The target is a DUF5071 domain-containing protein from Leisingera.

Target sequence: MYLDVSVAGGTWYCDCMTPSFPTPQNKFNVQAVERALNHGSPPDGETISELLEWTQDENWPVAGPVTKLLSSFGRGVAPALIEVLGGDDSTWKHALLRGLVLQLEPDTWVLVEPAVRRLAEHPTDEEVREDVNTAAQKALAQHSNLSG

Starting nanobody (the binder), numbered sequentially along the chain: QVQLQESGGGLVQAGGSLRLSCAASGRTFSRYAMGWFRQAPGKEREFVATIGSFSGKAYYTDSVKGRFTISRDNAKNTVYLQMNSLKPDDTAVYYCAAILRAPGRDVEPEDYDYWGQGTQVTVSS

The two are predicted to dock like this:
């Protein structure tokens, strides 16, 4: 696709800028997620981190569709997901363990499993209060069954 | 749950620079999307720049792109707005705002729950 350039004083537009990967503009913008599913290739890590922010509240209409989208990116999702699971937002960790983490492909799961195992086996007090450890144990069990 | 206090406003000549700071108090600053909004006399409050709680991706209104930079320092519970190449049209009261667990792409003022008192920026010709 060619850029639309005018050097004679018009507005110019550089096609060398890759079109942005479609991301939701608000919690109701499910159509952006459908466009992203048809995009064809995973986005960069910054965009993956932006998409992951839409999983922070399970009640948002986009949360489920975004989770499905993220699960399709393969290993590229692992760095951002590991960072959240290692962080201090137990509510978000719990949501991810019950959603995205359960949907990971085996190659991605192998990268994420150590973070999930820490949550299952060595949780903080807050993580126990928020049932993060229980969700992590269920995720470990589910992935063990799928690999077997 | 979060209280916000802006600083760094003042009078500056066109072409000059200012750096605004917004100190947050309270727990869990890292879970908030943060933004800078402004209101000129006789105008509605408008989005200037926002930054997500996790991704660090920044969003800017068109009139400030390339001139303003939002950043955050979670260790200091502070968000900044570096304003370069200031124009008289940038004159406004600038407000820091926060919303819990929201993506930085949310630029609507009515979605933000916590607000600072504002700091005046005046850009003279």
């Amino acid at each position: 696709m060619y850029l639309d350039v005018s050097v004679a004083g018009g507005t110019w537009y550089c096609d060398c800028m890759t079109p942005s990967f479609p991301t939701p503009q608000n919690k109701f913008n499910v159509q952006a997620v459908e466009r992203a599913l048809n995009h064809g290739s995973p986005p960069d890590g910054e965009t993956i981190s932006e998409l992951l922010e839409w999983t922070q509240d399970e009640n948002w209409p986009v949360a489920g569709p975004v989770t499905k989208l993220l699960s399709s990116f393969g290993r590229g999702v692992a760095p951002a997901l590991i960072e959240v699971l290692g962080g201090d937002d137990s509510t978000w960790k719990h949501a991810l363990l019950r959603g995205l983490v359960l949907q990971l492909e085996p190659d991605t799961w192998v990268l994420v499993e150590p973070a999930v195992r820490r949550l299952a086996e060595h949780p903080t007090d807050e993580e126990v209060r928020e049932d993060v450890n229980t969700a992590a144990q269920k995720a470990l069990a589910q992935h063990s069954n799928l690999s077997g | 749950q979060v209280q916000l206090q802006e600083s760094g406003g003042g009078l500056v000549q066109a072409g000059g620079s200012l750096r605004l700071s917004c100190a947050a108090s309270g727990r869990t600053f890292s879970r908030y999307a943060m933004g800078w909004f402004r209101q000129a006399p006789g105008k509605e409050r408008e989005f200037v720049a926002t930054i997500g709680s996790f991704s660090g991706k920044a969003y800017y209104t068109d009139s400030v792109k390339g001139r303003f930079t939002i950043s955050r320092d979670n260790a200091k519970n502070t968000v900044y707005l570096q304003m370069n190449s200031l124009k008289p049209d940038d004159t406004a009261v600038y407000y820091c705002a926060a919303i819990l667990r929201a993506p930085g792409r949310d630029v609507e003022p009515e979605d933000y729950d916590y607000w600072g008192q504002g700091t005046q920026v005046t850009v003279s010709s």

All structures and binding changes described here were predicted by computation, not measured in the lab.

## Candidate 1: S53A + K57R

The predicted affinity conferred by S53A + K57R roughly equaled that of the running best, the starting nanobody. In CDR2, S53 had made a backbone hydrogen bond to target E53, which alanine only grazed. K57 had rested against target E50, whereas arginine formed salt bridges with target E46 and E50 and a hydrogen bond to T47. Gains and losses may have canceled, and neither change was kept.

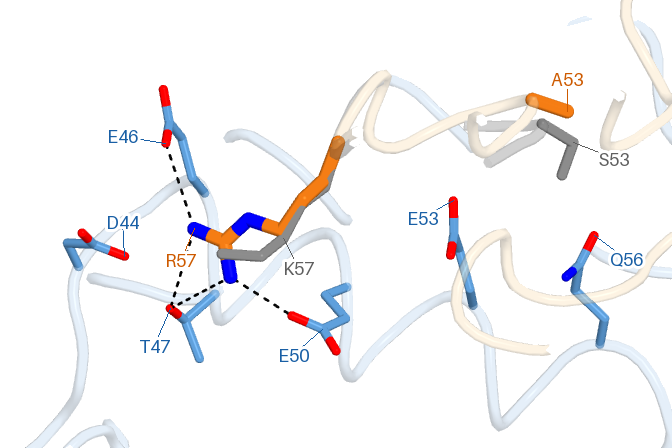
S53A + K57R near target E46, T47, E50 and E53, with old side chains gray, new ones orange and target residues blue. Throughout, dashed lines are the polar contacts of just the one model drawn; the description keeps to bonds found in a majority of the models.

## Candidate 2: R101T + A102V

Given R101T + A102V, the binder was expected to bind the target worse. R101 in CDR3 had lain against target Q56 and T91 and formed a salt bridge with D89. The short, neutral threonine lost these contacts and, like V102, only brushed target W60. Binder R31 also lost its salt bridge to target E126. The missing charge pairs were a plausible cause, though the two changes were not separated.

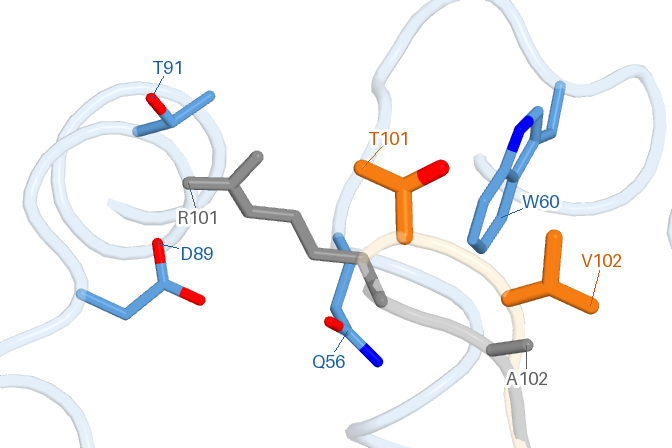
R101T + A102V beside target Q56, W60, D89 and T91.

## Candidate 3: R31K

R31K presumably left the binder on par with the running best. Lysine in this CDR1 position preserved the hydrogen bond to the backbone of target D88 and the contact with D89, and added packing against D88. It lacked arginine's salt bridge to target E126, which suggested that this bridge was dispensable. R31 stayed.

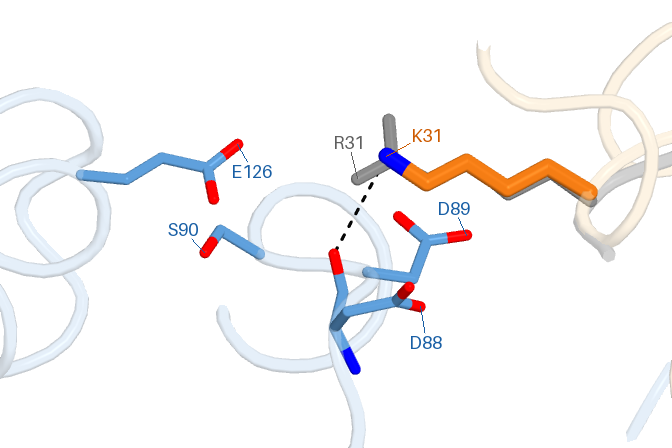
R31K beside target D88, D89 and E126.

## Candidate 4: F54L + R105D

With F54L + R105D, the binder likely ranked far below the running best. F54 in CDR2 had nestled among the target's helical residues S49, L52, E53, A80, E83, V84 and W92, while R105 in CDR3 touched target Q25. The variant could not be placed reliably, so its contacts were unknown. Leucine offers less surface than phenylalanine, and aspartate brings negative charge to an acidic target; either could have hurt.

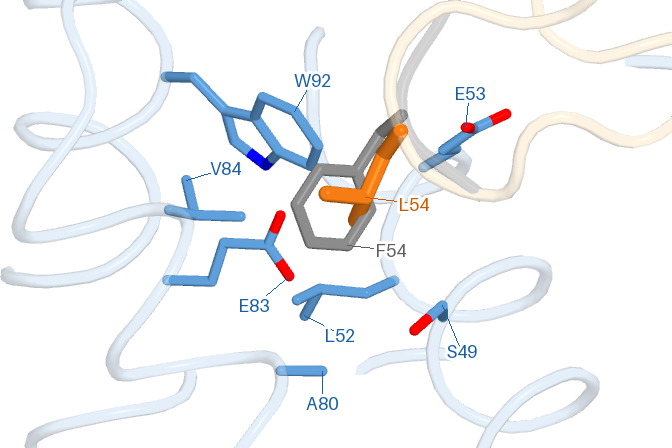
F54L among target L52, A80, V84 and W92.

## Candidate 5: F54Y + Y59N

The computed affinity with F54Y + Y59N trailed that of the running best. No dependable binding geometry emerged. Tyrosine kept the ring at binder position 54 but added a hydroxyl, which can be costly to bury among groups such as target L52 and V84. Asparagine may also have been too short to replace the hydrogen bond from Y59, in CDR2, to target E50.

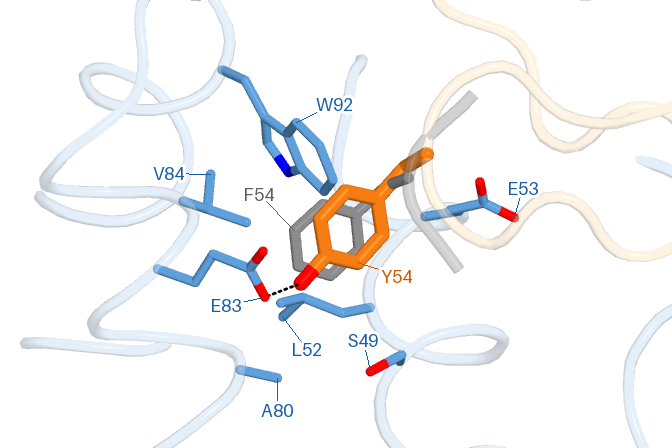
F54Y among target L52, E83, V84 and W92.

## Candidate 6: F54V + Y59W

A binder carrying F54V + Y59W was predicted to bind far worse. Its placement was too uncertain to read contacts from. Valine is hydrophobic but probably too small for the pocket that F54 had filled, and tryptophan lacks the tyrosine hydroxyl suited to bonding with target E50. This pair could not show which mattered more.

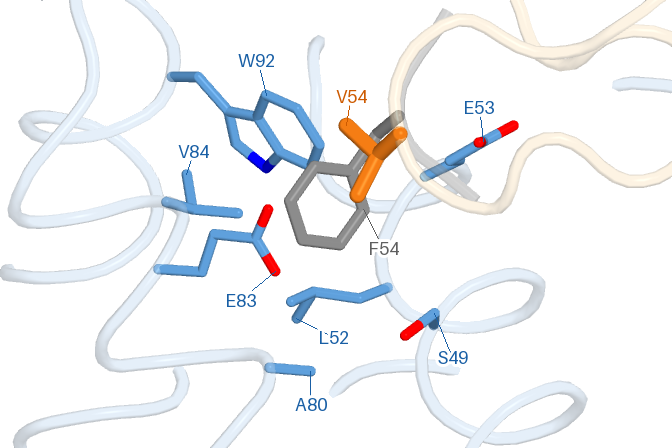
F54V with target L52, A80, V84 and W92.

## Candidate 7: F54Q

F54Q presumably made the binder far inferior to the running best, and the model found no convincing arrangement for the complex. Here the loss belonged to binder position 54 alone. A flexible, polar amide was apparently a poor substitute for a flat ring against target L52, V84 and W92.

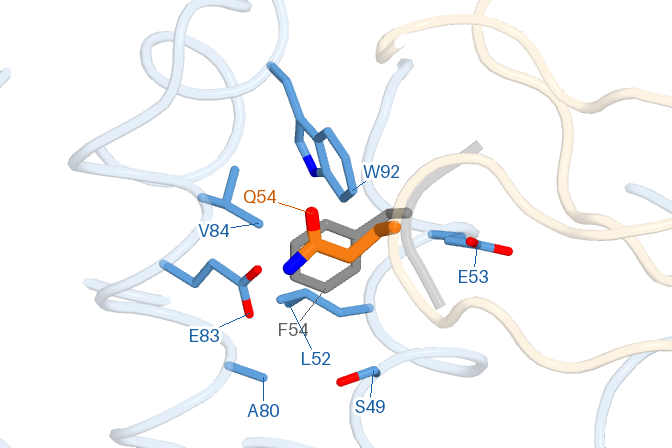
F54Q with target L52, E53, V84 and W92.

## Candidate 8: P103A + D106N

With P103A + D106N, the binder likely ranked above the running best, and it took over that role. In CDR3, alanine retained proline's contacts with target E53 and W54 but gave up W60, which binder R101 now reached. D106 had made no stable contact, whereas asparagine lightly touched target Q25, N26 and W54. Binder R31 lost its bridge to target E126. Removing a negative charge near an acidic surface may have helped, as may freeing the loop's backbone.

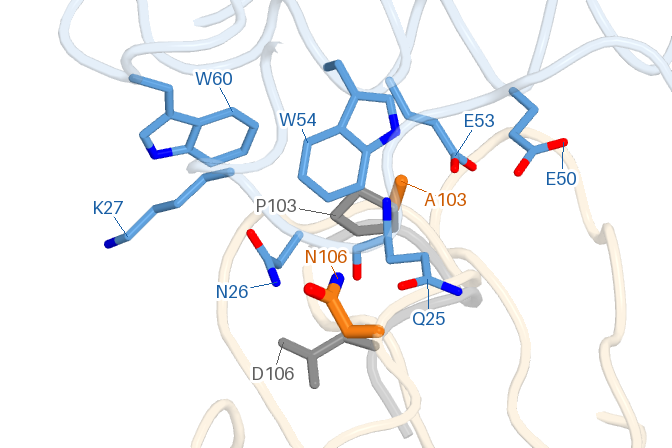
P103A + D106N near target Q25, N26, E53, W54 and W60.

## Candidate 9: F54W + Y59H

The modeled affinity with F54W + Y59H fell short of the new running best. Tryptophan touched the same pocket residues as phenylalanine, plus target L52, and kept the backbone hydrogen bond to target E53. Histidine still hydrogen-bonded to target E50 but lost tyrosine's packing against it. The contacts did not clearly explain the decline; that lost packing or a tight fit for the larger ring might have contributed.

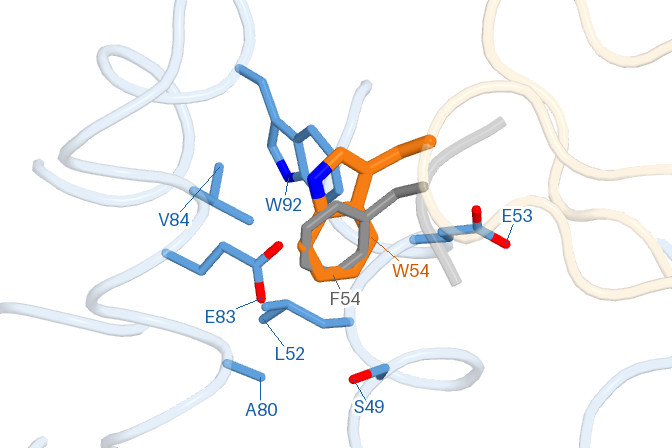
F54W among target L52, E53, V84 and W92.

## Candidate 10: A102P + N106D

Given A102P + N106D, the binder was expected to bind worse. Proline pressed against target E53, W54 and W60, where A102 had only skimmed the surface, but neighboring A103 lost its contact with target W54. The restored aspartate again found no steady partner. The result fitted a cost for negative charge at binder position 106, although proline might equally have distorted the loop.

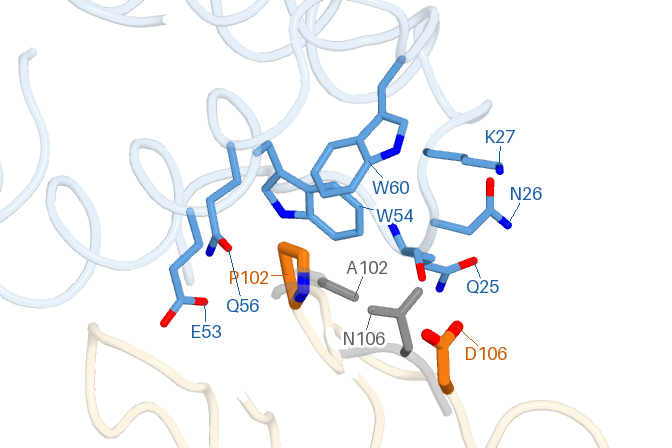
A102P + N106D near target Q25, N26, E53, W54 and W60.

## Candidate 11: S53T

S53T presumably put the binder level with the running best. Serine in this design only grazed target E53 and Q56, while threonine made a backbone hydrogen bond to E53. Binder S30, R31 and R101 gained polar contacts with target D88, E126 and T91, respectively, but binder K57, R101 and R105 lost packing. The interface seemed to trade contacts without net benefit, and serine was retained.

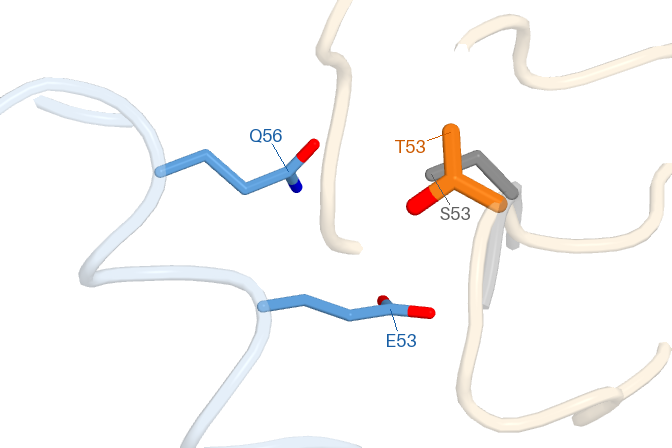
S53T beside target E53 and Q56.

## Candidate 12: F54V + N106L

With F54V + N106L, the binder likely ranked far below the running best. No trustworthy complex was obtained. Leucine removed the amide that had sat near target Q25 and N26, but the stronger suspect was the missing ring at binder position 54, since the earlier candidate with valine there had fared similarly.

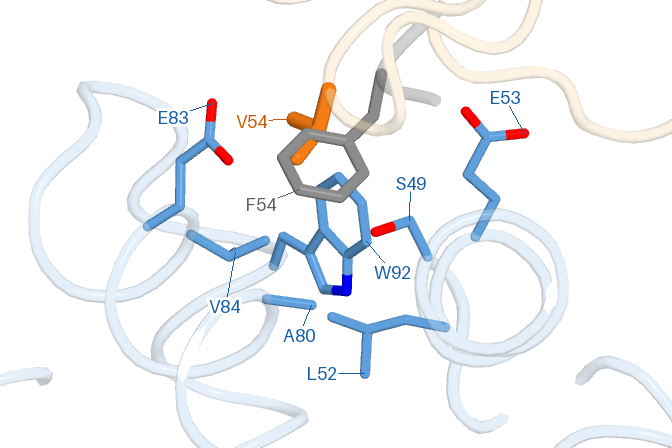
F54V surrounded by target S49, L52, V84 and W92.

## Candidate 13: R105P

The predicted affinity conferred by R105P far exceeded that of the running best, and the change was carried forward. Proline kept the contact with target Q25 while giving up arginine's hydrogen bond to target T23. Binder A102 gained a backbone hydrogen bond to target Q56, and R31 switched its salt bridge from target D89 to E126. Binder K57 and R101 lost contact with target E46 and W60, respectively. These exchanges hardly explained so large a gain. Proline restricts backbone rotation, so it may have held CDR3 in a shape suited to the target.

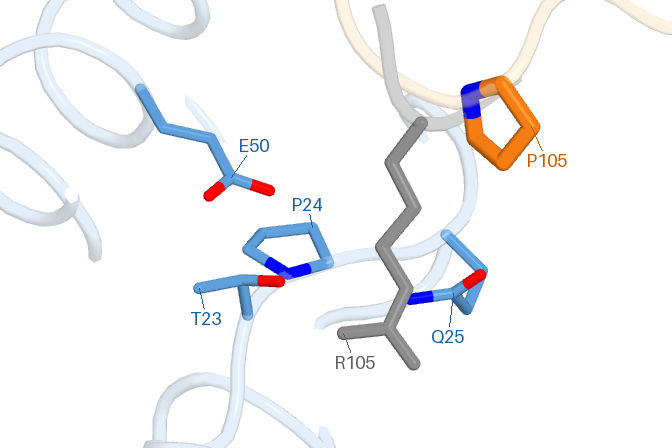
R105P beside target T23, P24 and Q25.

## Candidate 14: R101S + G104A

A binder with R101S + G104A was predicted to bind far worse, and its position on the target became uncertain. Serine could offer neither arginine's charge for target D89 nor its reach along Q56 and T91, echoing the earlier threonine variant. Replacing G104, which had just brushed target W54, may also have strained CDR3, because glycine allows backbone angles that alanine disfavors.

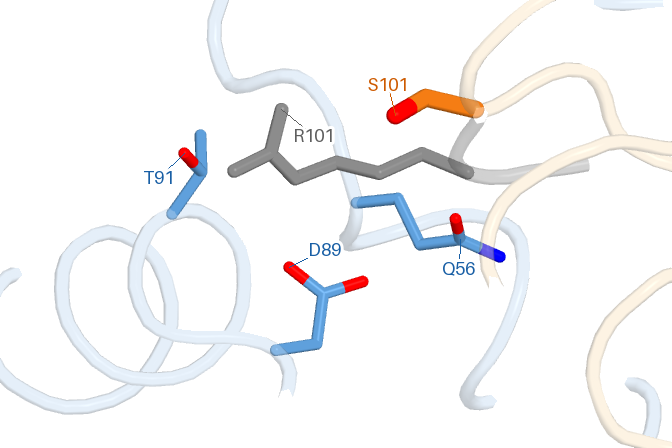
R101S with target Q56, D89 and T91.

## Candidate 15: K57H + P105L

K57H + P105L presumably made the binder far inferior to the running best. Histidine lay against target E50 as lysine had, though it is usually uncharged. Leucine lost proline's contact with target Q25 and made no lasting replacement. Given the earlier gain from proline alone, its removal was the more probable cause, but histidine could have contributed.

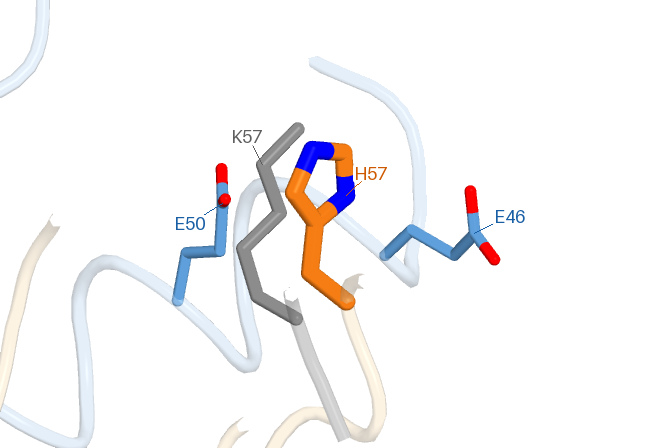
K57H beside target E46 and E50.

## Candidate 16: G52T + S53G

With G52T + S53G, the binder likely ranked above the running best, and both changes were kept. In CDR2, G52 had scarcely reached target E53, whereas threonine both hydrogen-bonded to it and rested against it. Glycine at binder position 53 stayed marginal, as serine had been. Threonine's hydroxyl is a good partner for a carboxylate, and the adjacent glycine may have let the loop accommodate it, though neither change was tested alone.

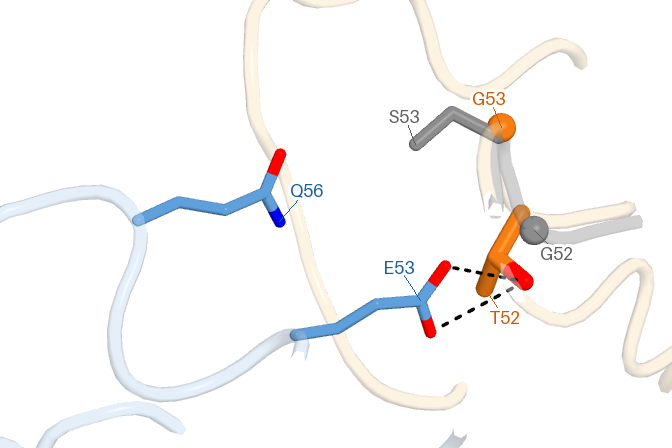
G52T + S53G beside target E53 and Q56.

## Candidate 17: F54V

The computed affinity with F54V lagged far behind that of the running best. Valine touched only target W92, losing the rest of the pocket and the backbone hydrogen bond to target E53. This single change supported the earlier suspicion: being hydrophobic was not enough, and the side chain apparently had to fill the space.

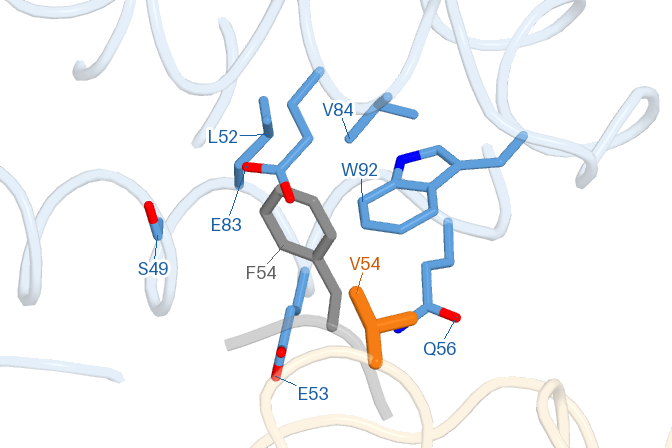
F54V with target L52, E53, V84 and W92.

## Candidate 18: T52H + K57N

Given T52H + K57N, the binder was expected to bind far worse. Histidine preserved threonine's contacts with target E53, while asparagine replaced lysine's packing and salt bridge at target E50 with a hydrogen bond. Binder F54 also lost its backbone bond to target E53, and S55 slipped off target E50. The bulkier histidine may have displaced CDR2, or the lost charge may have loosened it.

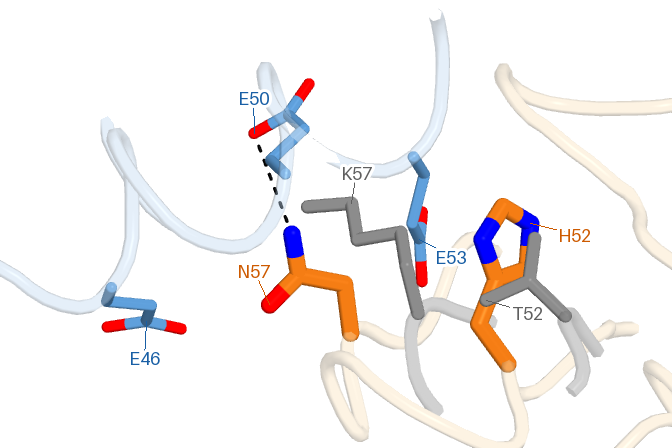
T52H + K57N near target E46, E50 and E53.

## The resulting design

The best design overall was candidate 16, carrying G52T + S53G + P103A + R105P + D106N. It was predicted to bind far better than the starting nanobody, with a confidently modeled interface.

Its sequence: QVQLQESGGGLVQAGGSLRLSCAASGRTFSRYAMGWFRQAPGKEREFVATITGFSGKAYYTDSVKGRFTISRDNAKNTVYLQMNSLKPDDTAVYYCAAILRAAGPNVEPEDYDYWGQGTQVTVSS

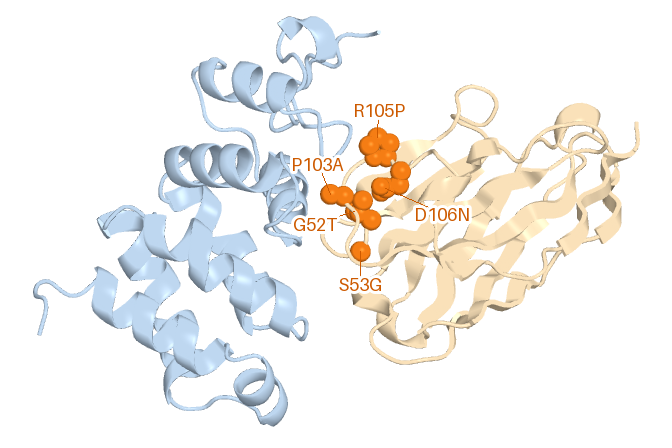
The whole final complex, with the target pale blue, the binder pale orange and side chains that differ from the start as orange spheres.

## What this target wants

The predictions favored phenylalanine at binder position 54, filling the pocket around target L52, A80, V84 and W92. Valine and glutamine were each very costly alone, and leucine, tyrosine and tryptophan all lost ground in paired changes.

Around that anchor, they favored small hydroxyl side chains, binder T52 and S55, bonding to target E53. Positive side chains suited the acidic rim: arginine at 101 for target D89, and lysine or arginine at 57 for target E50 and at 31 near the target's D88–D89 loop. Binder position 53 tolerated several small residues, and no candidate that replaced Y59 improved.

In CDR3, proline at 105, against target Q25, gave the clearest predicted gain, with A103 and N106 favored as a pair. The predictions argued against shrinking the anchor, removing the positive charges at 57 and 101, or placing aspartate at 105 or 106, although the evidence on charge came from combined changes.